The surface that the binder covers on this Bacillus YopX family protein is made of strands, the loops beside them and a helical stretch near the C-terminus. The binder is a nanobody (VHH), with binding loops CDR1, CDR2 and CDR3.

Target sequence: MNTAYRVWDGEQMHYWDDKGISLEIKGIEWVLWRDDGDGGRVKIAESHEEDTALMWGAGVKDKNRKEIYVADIAGGERYNYRWFNVLIKFGEYEQDASGGEYSGSECIGFYAEAIDPEERDEFGCRVIQEYERQESLLEFTGVEVIGNAYQNPEMLGGAAE

Starting nanobody: QVQLQESGGGLVQAGGSLRLSCTTSGFTSIIGAISWFRQAPGEEREFVGAIELLQGILDYADSVKGRFTISRDNAKNTFYLQMNSLKTEDTAVYYCAKSNKLSLSRSPESAKYWGQGTQVTVSS

The predicted pose of the binder on its target:
Amino acid sequence: MNTAYRVWDGEQMHYWDDKGISLEIKGIEWVLWRDDGDGGRVKIAESHEEDTALMWGAGVKDKNRKEIYVADIAGGERYNYRWFNVLIKFGEYEQDASGGEYSGSECIGFYAEAIDPEERDEFGCRVIQEYERQESLLEFTGVEVIGNAYQNPEMLGGAAE
Amino acid sequence: QVQLQESGGGLVQAGGSLRLSCTTSGFTSIIGAISWFRQAPGEEREFVGAIELLQGILDYADSVKGRFTISRDNAKNTFYLQMNSLKTEDTAVYYCAKSNKLSLSRSPESAKYWGQGTQVTVSS
Repeated sequence: MNTAYRVWDGEQMHYWDDKGISLEIKGIEWVLWRDDGDGGRVKIAESHEEDTALMWGAGVKDKNRKEIYVADIAGGERYNYRWFNVLIKFGEYEQDASGGEYSGSECIGFYAEAIDPEERDEFGCRVIQEYERQESLLEFTGVEVIGNAYQNPEMLGGAAE
Repeated sequence: QVQLQESGGGLVQAGGSLRLSCTTSGFTSIIGAISWFRQAPGEEREFVGAIELLQGILDYADSVKGRFTISRDNAKNTFYLQMNSLKTEDTAVYYCAKSNKLSLSRSPESAKYWGQGTQVTVSS
């Protein structure tokens, strides 16, 4: 299993496989370094700075073979051919596979959350079902990364306020 | 309209535990953080801890690390602050707050929405 990462430094996104990049982690604290070419290193970003973020890869790739990370904005198609934009998150989520049994299955992991849960199609019908508001990435047949929350905050609409 | 409401405060002896709840409504933002702050009489608001909404990243002030735990229940739109091993220094009004910023911040100025606060009193 290959778990990738990336870091937003407030202006640019840095990926784990960029040349000379290394990540130092102590608990929730982290520092991103880049080699300076003389045996030393330059600090690129750190956890205590405002507007920085460390994001983990989900361990899966989209339909264009791009690694999917937390905070990615993606277009997703379910097995029923519904397509809507989602934000990739990590944490606890509830997936109702039981059809209304006592609380759905509580899951921990990477999941997709609908960006516009009230979206309607050209006929005024809701695009997103209630159980599609949060669900596993495996529920999508064609995921395509189209941006991320840091480089494309405008794609979040009201959520970015 | 986003609203935050704290509950669960009260009087407890030193060494005891309390769990605070922050119930959210009108909450449509899928980014940002839920933070807990506290304010003792005559003091400025002090950061206690936060949970970042995208990855669930937790941050705690040094003074509460290991004693306080933040968790969430998405089905109830509620965030919890579990406070264990309470000290008299923990006596304060506790607030939950919501930031819409993409990064965690310990600054009260980063928060856009605030609850009304709940009193926690720790007796010796």

Every structure and outcome here comes from comparing computed models, and none is measured. Numbering is sequential along each chain and follows no antibody scheme. Each candidate edits the reference, the best design so far. Residues belong to the nanobody unless marked as the target's.

Problem: The edits p.Lys101Arg and p.Ser105Ile lie in CDR3 of the starting design, which has no reliable pose from which to read contacts. Is this candidate expected to keep, gain or lose binding?

Solution: It is expected to lose binding. Its placement is also uncertain, so contacts cannot explain why.

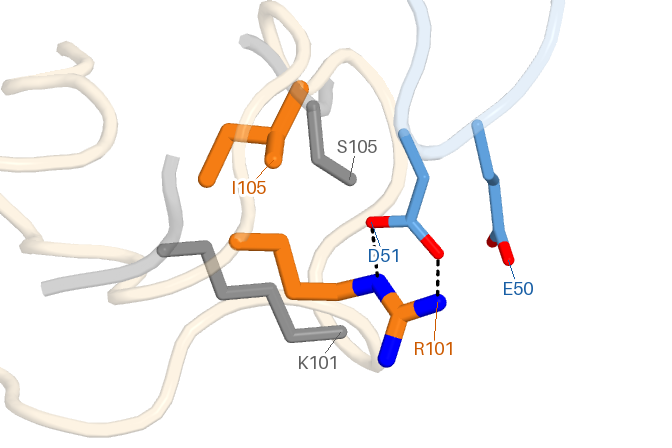
The edits p.Lys101Arg and p.Ser105Ile, with old side chains gray, new ones orange, and target Glu50 and Asp51 blue. Only one of the repeated predictions is pictured each time, with dashes for its possible hydrogen bonds; the text counts only contacts that most of the models share.

Problem: Only candidates that improve predicted binding qualify. Does p.Leu54Asp, at a CDR2 position with no established contacts, make the cut?

Solution: It does not; predicted binding goes down. Trading a hydrophobic side chain for a charge may be costly, but no dependable pose supports that guess.

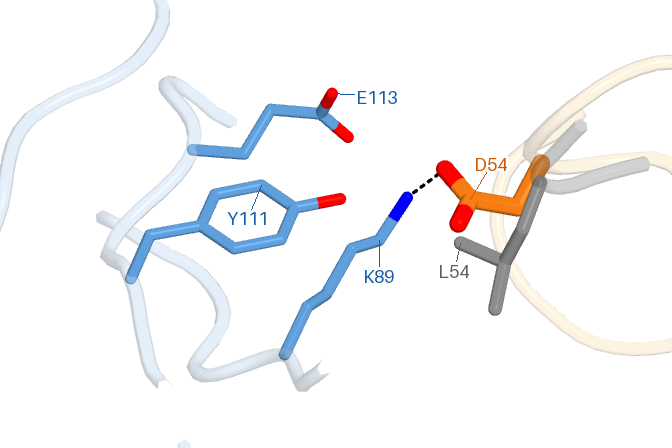
The edit p.Leu54Asp near target Lys89, Tyr111 and Glu113, with the old binder laid onto the new pose.

Problem: Do p.Ile31Phe in CDR1 and p.Gln55Leu in CDR2, both at positions without known partners, improve the fit to the target?

Solution: No, modelled binding worsens. The pose remains unresolved, and neither edit can be singled out.

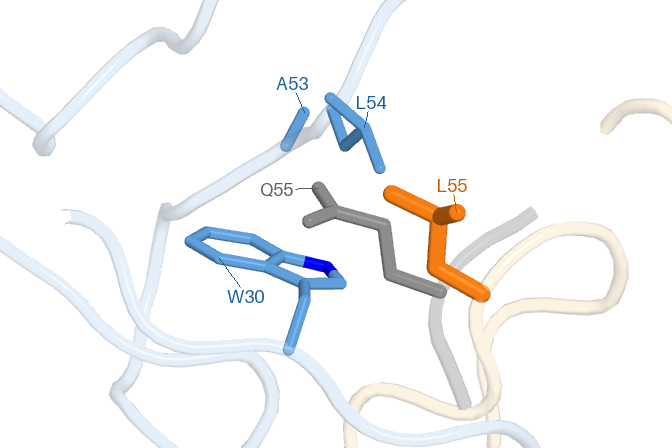
The edit p.Gln55Leu near target Trp30, Ala53 and Leu54, with the old binder laid onto the new pose.

Problem: The edit p.Gly56Ser adds a small polar side chain to CDR2, where the glycine has no assignable contacts. Should predicted binding hold, rise or fall?

Solution: It rises, and this candidate becomes the reference. The nanobody now has a credible pose, with Ser56 hydrogen bonding to the backbone of target Phe90. The hydroxyl probably anchors the loop, which may also be stiffer without glycine.

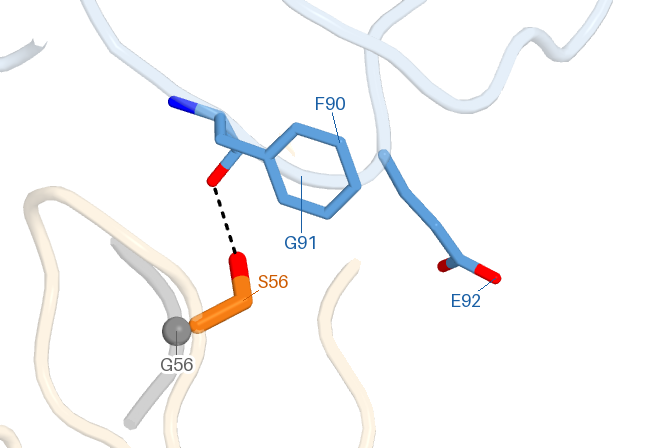
The edit p.Gly56Ser beside target Phe90, Gly91 and Glu92.

Problem: Ser103 in CDR3 only grazes target Ser47 and the stretch from Glu49 to Thr52. Does p.Ser103Gly qualify as an improvement?

Solution: It does not; predicted binding is about flat, so serine stays. Gly103 brushes target Thr52 and Tyr150. Elsewhere, Ile57 loses contact with target Ile28, while Asp73 no longer sits close to the like charge of target Glu94. These changes may offset each other.

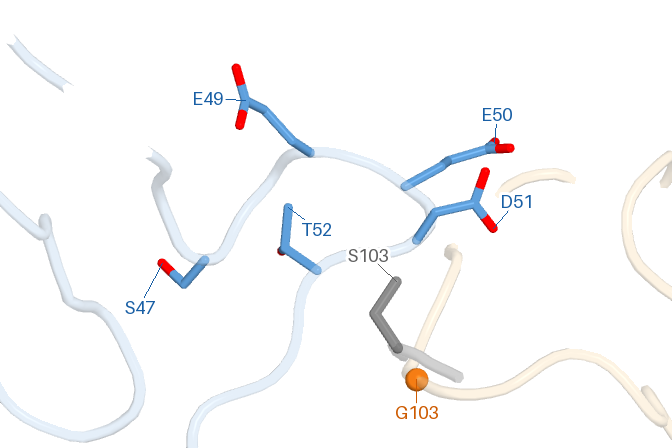
The edit p.Ser103Gly with target Ser47 and Glu49 through Thr52.

Problem: Gln55 hydrogen bonds to the backbone of target Leu54 and Trp56 and rests against target Val70, while Ser56 bonds to target Phe90. Do p.Gln55Tyr and p.Ser56Met improve complementarity?

Solution: No, computed binding worsens, and the pose becomes uncertain. The bulkier pair probably cannot reproduce those backbone bonds, although each edit's share is unknown.

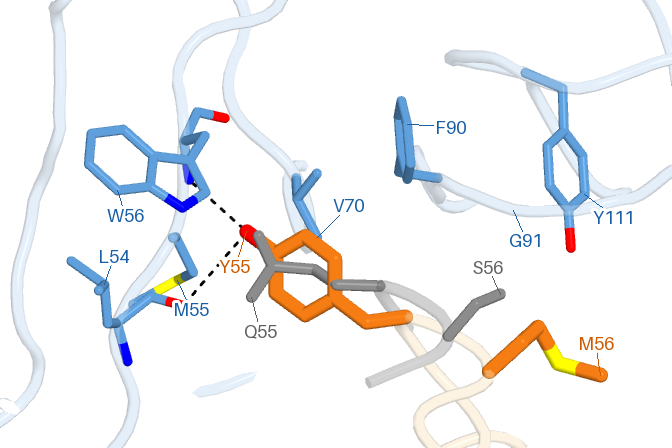
The edits p.Gln55Tyr and p.Ser56Met with target Leu54, Trp56, Val70 and Phe90.

Problem: Ile30 in CDR1 lies against target Leu87 and Leu156, and Leu58 in CDR2 skims target Ile28. With p.Ile30Leu and p.Leu58His, is binding expected to be kept, gained or lost?

Solution: A gain is expected, and both edits carry forward. Leu30 nestles against target Leu87, Glu113, Ile115 and Ala159, and its backbone hydrogen bonds to target Lys89. Ile31 gains contact with target Ala159, while His58 stays peripheral. This suggests a better seated CDR1, but neither edit is tested alone.

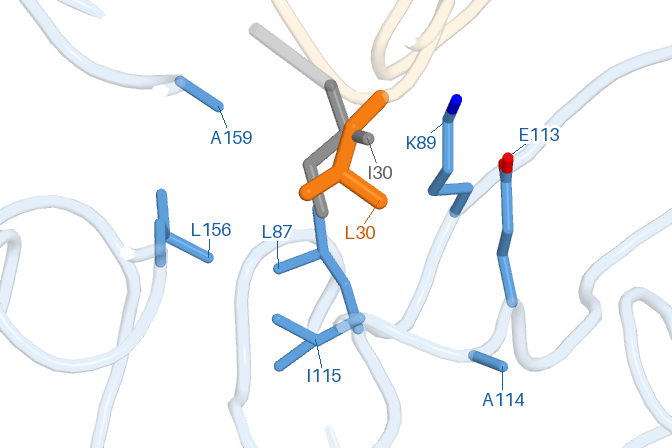
The edit p.Ile30Leu among target Leu87, Lys89, Glu113, Ile115, Leu156 and Ala159.

Problem: Gln55 still reaches the backbone of target Leu54 and Trp56 and leans on target Val70. Does p.Gln55Ser earn a place?

Solution: It does not; predicted binding drops sharply, and no trustworthy pose remains. Serine is polar too, but is probably too short to supply glutamine's bonds and packing.

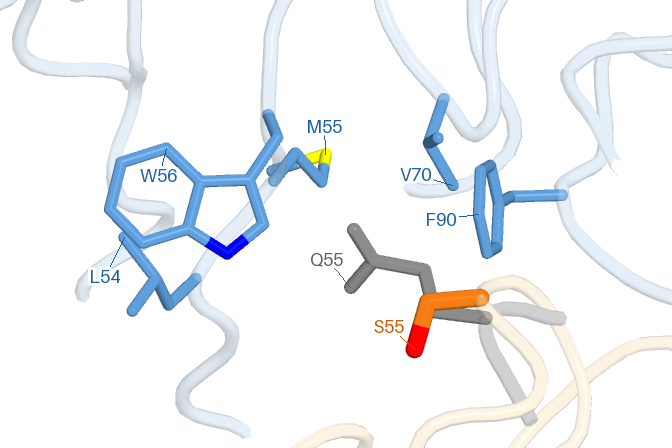
The edit p.Gln55Ser with target Leu54, Met55, Trp56 and Val70.

Problem: The nanobody's Leu54 sits against target Ala71 and Leu87 and shares a backbone hydrogen bond with target Phe90. Does p.Leu54Ile improve the fit?

Solution: Yes, modelled binding improves, and Ile54 joins the reference. It keeps the same partners, while Gln55 loses its bond to target Trp56 and Ile57 its contact with target Ile28. The contacts do not explain the gain, though branching nearer the backbone may favor the extended shape that pairs with a strand.

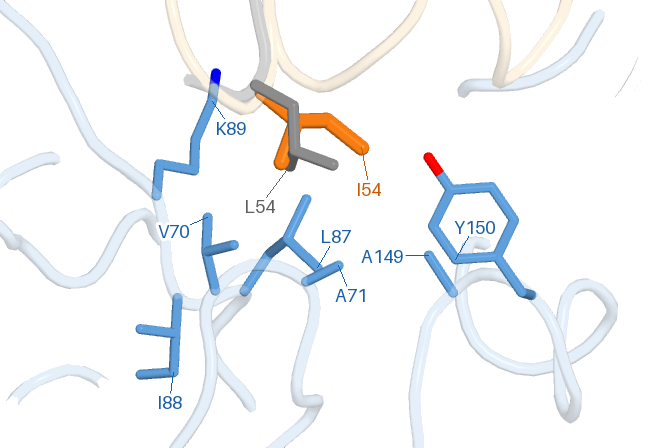
The edit p.Leu54Ile among target Val70, Ala71, Leu87 and Tyr150.

Problem: Leu30 contacts target Leu87, Lys89, Glu113, Ile115 and Ala159, and Ile54 contacts target Ala71, Leu87 and Phe90. What is expected of binding after p.Leu30Val and p.Ile54Tyr?

Solution: A large loss is expected, and the nanobody can no longer be placed reliably. Valine may fall short of leucine's partners, tyrosine may crowd its site, or both.

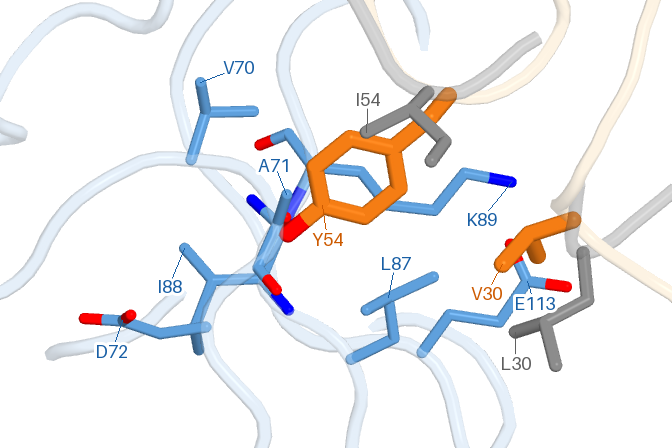
The edits p.Ile54Tyr and p.Leu30Val near target Ala71, Leu87 and Glu113, with the candidate laid onto the earlier pose.

Problem: Ile31 in CDR1 presses against target Leu156, Ala159 and Ala160. Does p.Ile31Val qualify?

Solution: It qualifies; predicted binding goes up, and the edit is kept. Val31 gives up target Leu156 but retains both alanines, and Leu102 in CDR3 now reaches target Ala160. The smaller side chain may let the target's tail settle against both loops.

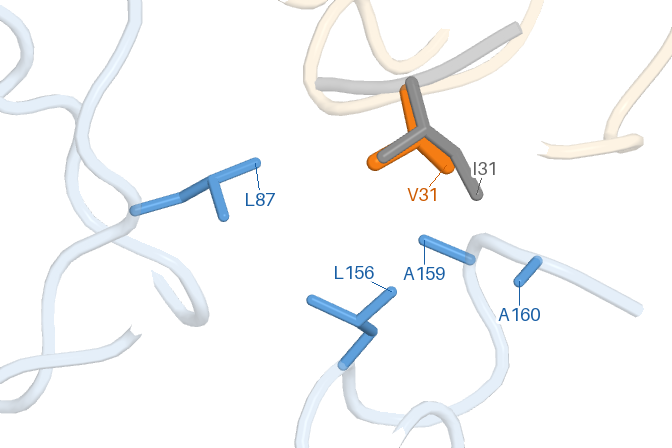
The edit p.Ile31Val with target Leu87, Leu156, Ala159 and Ala160.

Problem: Thr28 in CDR1 lightly touches target Ala159, while Gln55 bonds to the backbone of target Leu54 and contacts target Met55 and Val70. Do p.Thr28Tyr and p.Gln55Asp improve complementarity?

Solution: No, computed binding worsens greatly, leaving no convincing pose. Aspartate lacks glutamine's reach and its hydrogen bond donor. Loss of that long amide fits every replacement tried at position 55, although Tyr28 may contribute.

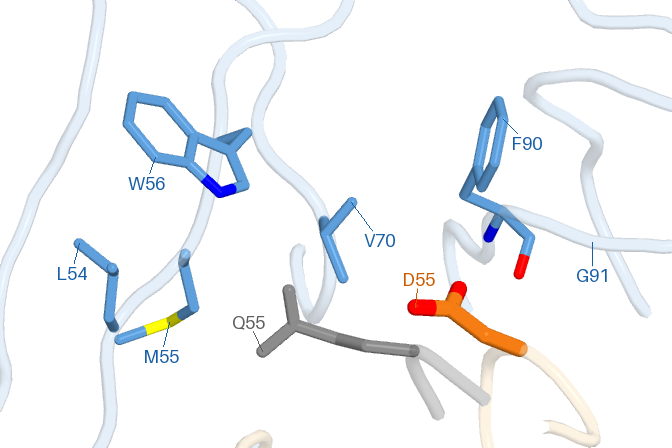
The edit p.Gln55Asp with target Leu54, Met55, Trp56 and Val70.

Problem: Val31 rests on target Ala159 and Ala160, and Leu104 in CDR3 has no consistent partner. Do p.Val31Ile and p.Leu104Gly keep, raise or lower predicted binding?

Solution: They lower it greatly, and the pose shifts. Ile31 only grazes target Ala149, Tyr150 and Leu156, and Gly104 finds no lasting contact. CDR2 gains contacts, but CDR1 loses its backbone bonds to target Lys89 and its packing on target Glu113. Since earlier references hold their pose with Ile31, a loosening of CDR3 by glycine may be involved.

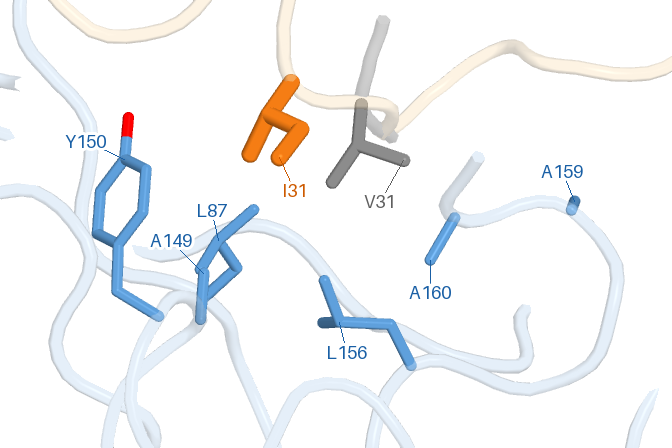
The edit p.Val31Ile with target Ala149, Tyr150, Leu156, Ala159 and Ala160.

Problem: Val31 contacts the same two target alanines, and Ser56 bonds to the backbone of target Phe90. Does p.Val31Ile with p.Ser56Gly make the cut?

Solution: It does not; predicted binding goes down. Ile31 leans on target Leu156, and Gly56 scarcely meets target Phe90. Asn100 and Leu102 lose contact with target Ala160, and Asn100 loses its bond to target Glu161. Each edit undoes an earlier gain, so both probably contribute.

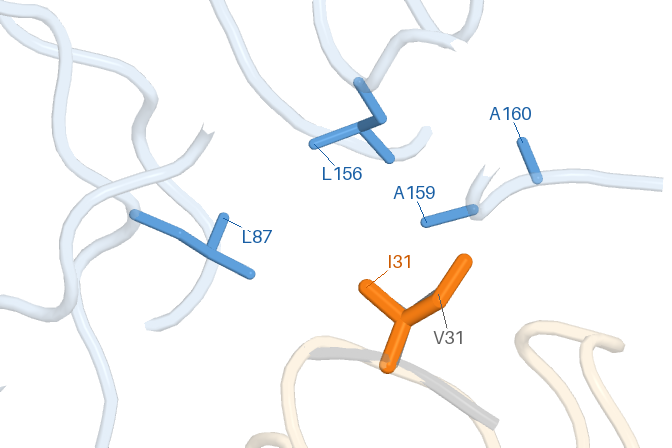
The edit p.Val31Ile with target Leu87, Leu156, Ala159 and Ala160.

Problem: Ser29 in CDR1 bonds through its backbone to target Lys89, while Ser103 touches target Asp51 and bonds to its backbone. Do p.Ser29Leu and p.Ser103Thr improve the fit?

Solution: Yes, modelled binding improves, and both edits are kept. Leu29 preserves the backbone bond. Thr103 bonds to the backbone of target Glu50 and lies against target Asp51 and Thr52. Asn100 now bonds to target Glu161 through its backbone instead of its side chain, and Lys112 loses its bond there. Threonine's extra methyl may improve packing, but its effect is not separated from that of Leu29.

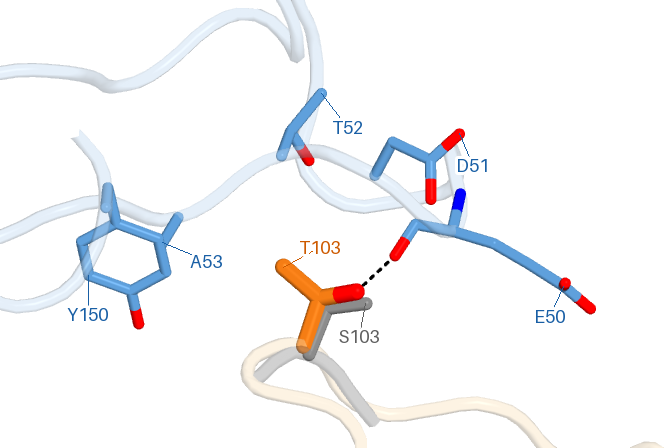
The edit p.Ser103Thr beside target Glu50, Asp51 and Thr52.

This last candidate is the best overall and is predicted to bind far better than the start, with a confidently modelled interface. It carries p.Ser29Leu, p.Ile30Leu, p.Ile31Val, p.Leu54Ile, p.Gly56Ser, p.Leu58His and p.Ser103Thr.

Final nanobody: QVQLQESGGGLVQAGGSLRLSCTTSGFTLLVGAISWFRQAPGEEREFVGAIELIQSIHDYADSVKGRFTISRDNAKNTFYLQMNSLKTEDTAVYYCAKSNKLTLSRSPESAKYWGQGTQVTVSS

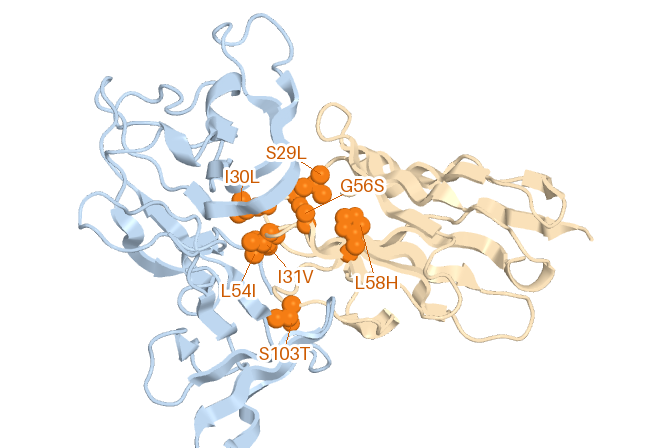
The final complex, with the target pale blue, the binder pale orange and side chains that differ from the start as orange spheres.

The predictions favor modest aliphatic side chains on this target's hydrophobic patches: Leu30 and Ile54 around target Leu87, Val31 against target Ala159 and Ala160, and Leu102 by target Ala149 and Tyr150. They also favor neutral polar side chains that bond to the target's backbone, namely the long amide of Gln55 and the small hydroxyls of Ser56 and Thr103. Backbone bonds to target Lys89, Phe90, Tyr150 and Glu161 support these contacts.

They disfavor replacing Gln55, having glycine at 56, or putting aspartate at 54. Less certainly, because the edits come in pairs, they also disfavor aromatic bulk at 31 or 54, a shorter side chain at 30, and glycine at 104.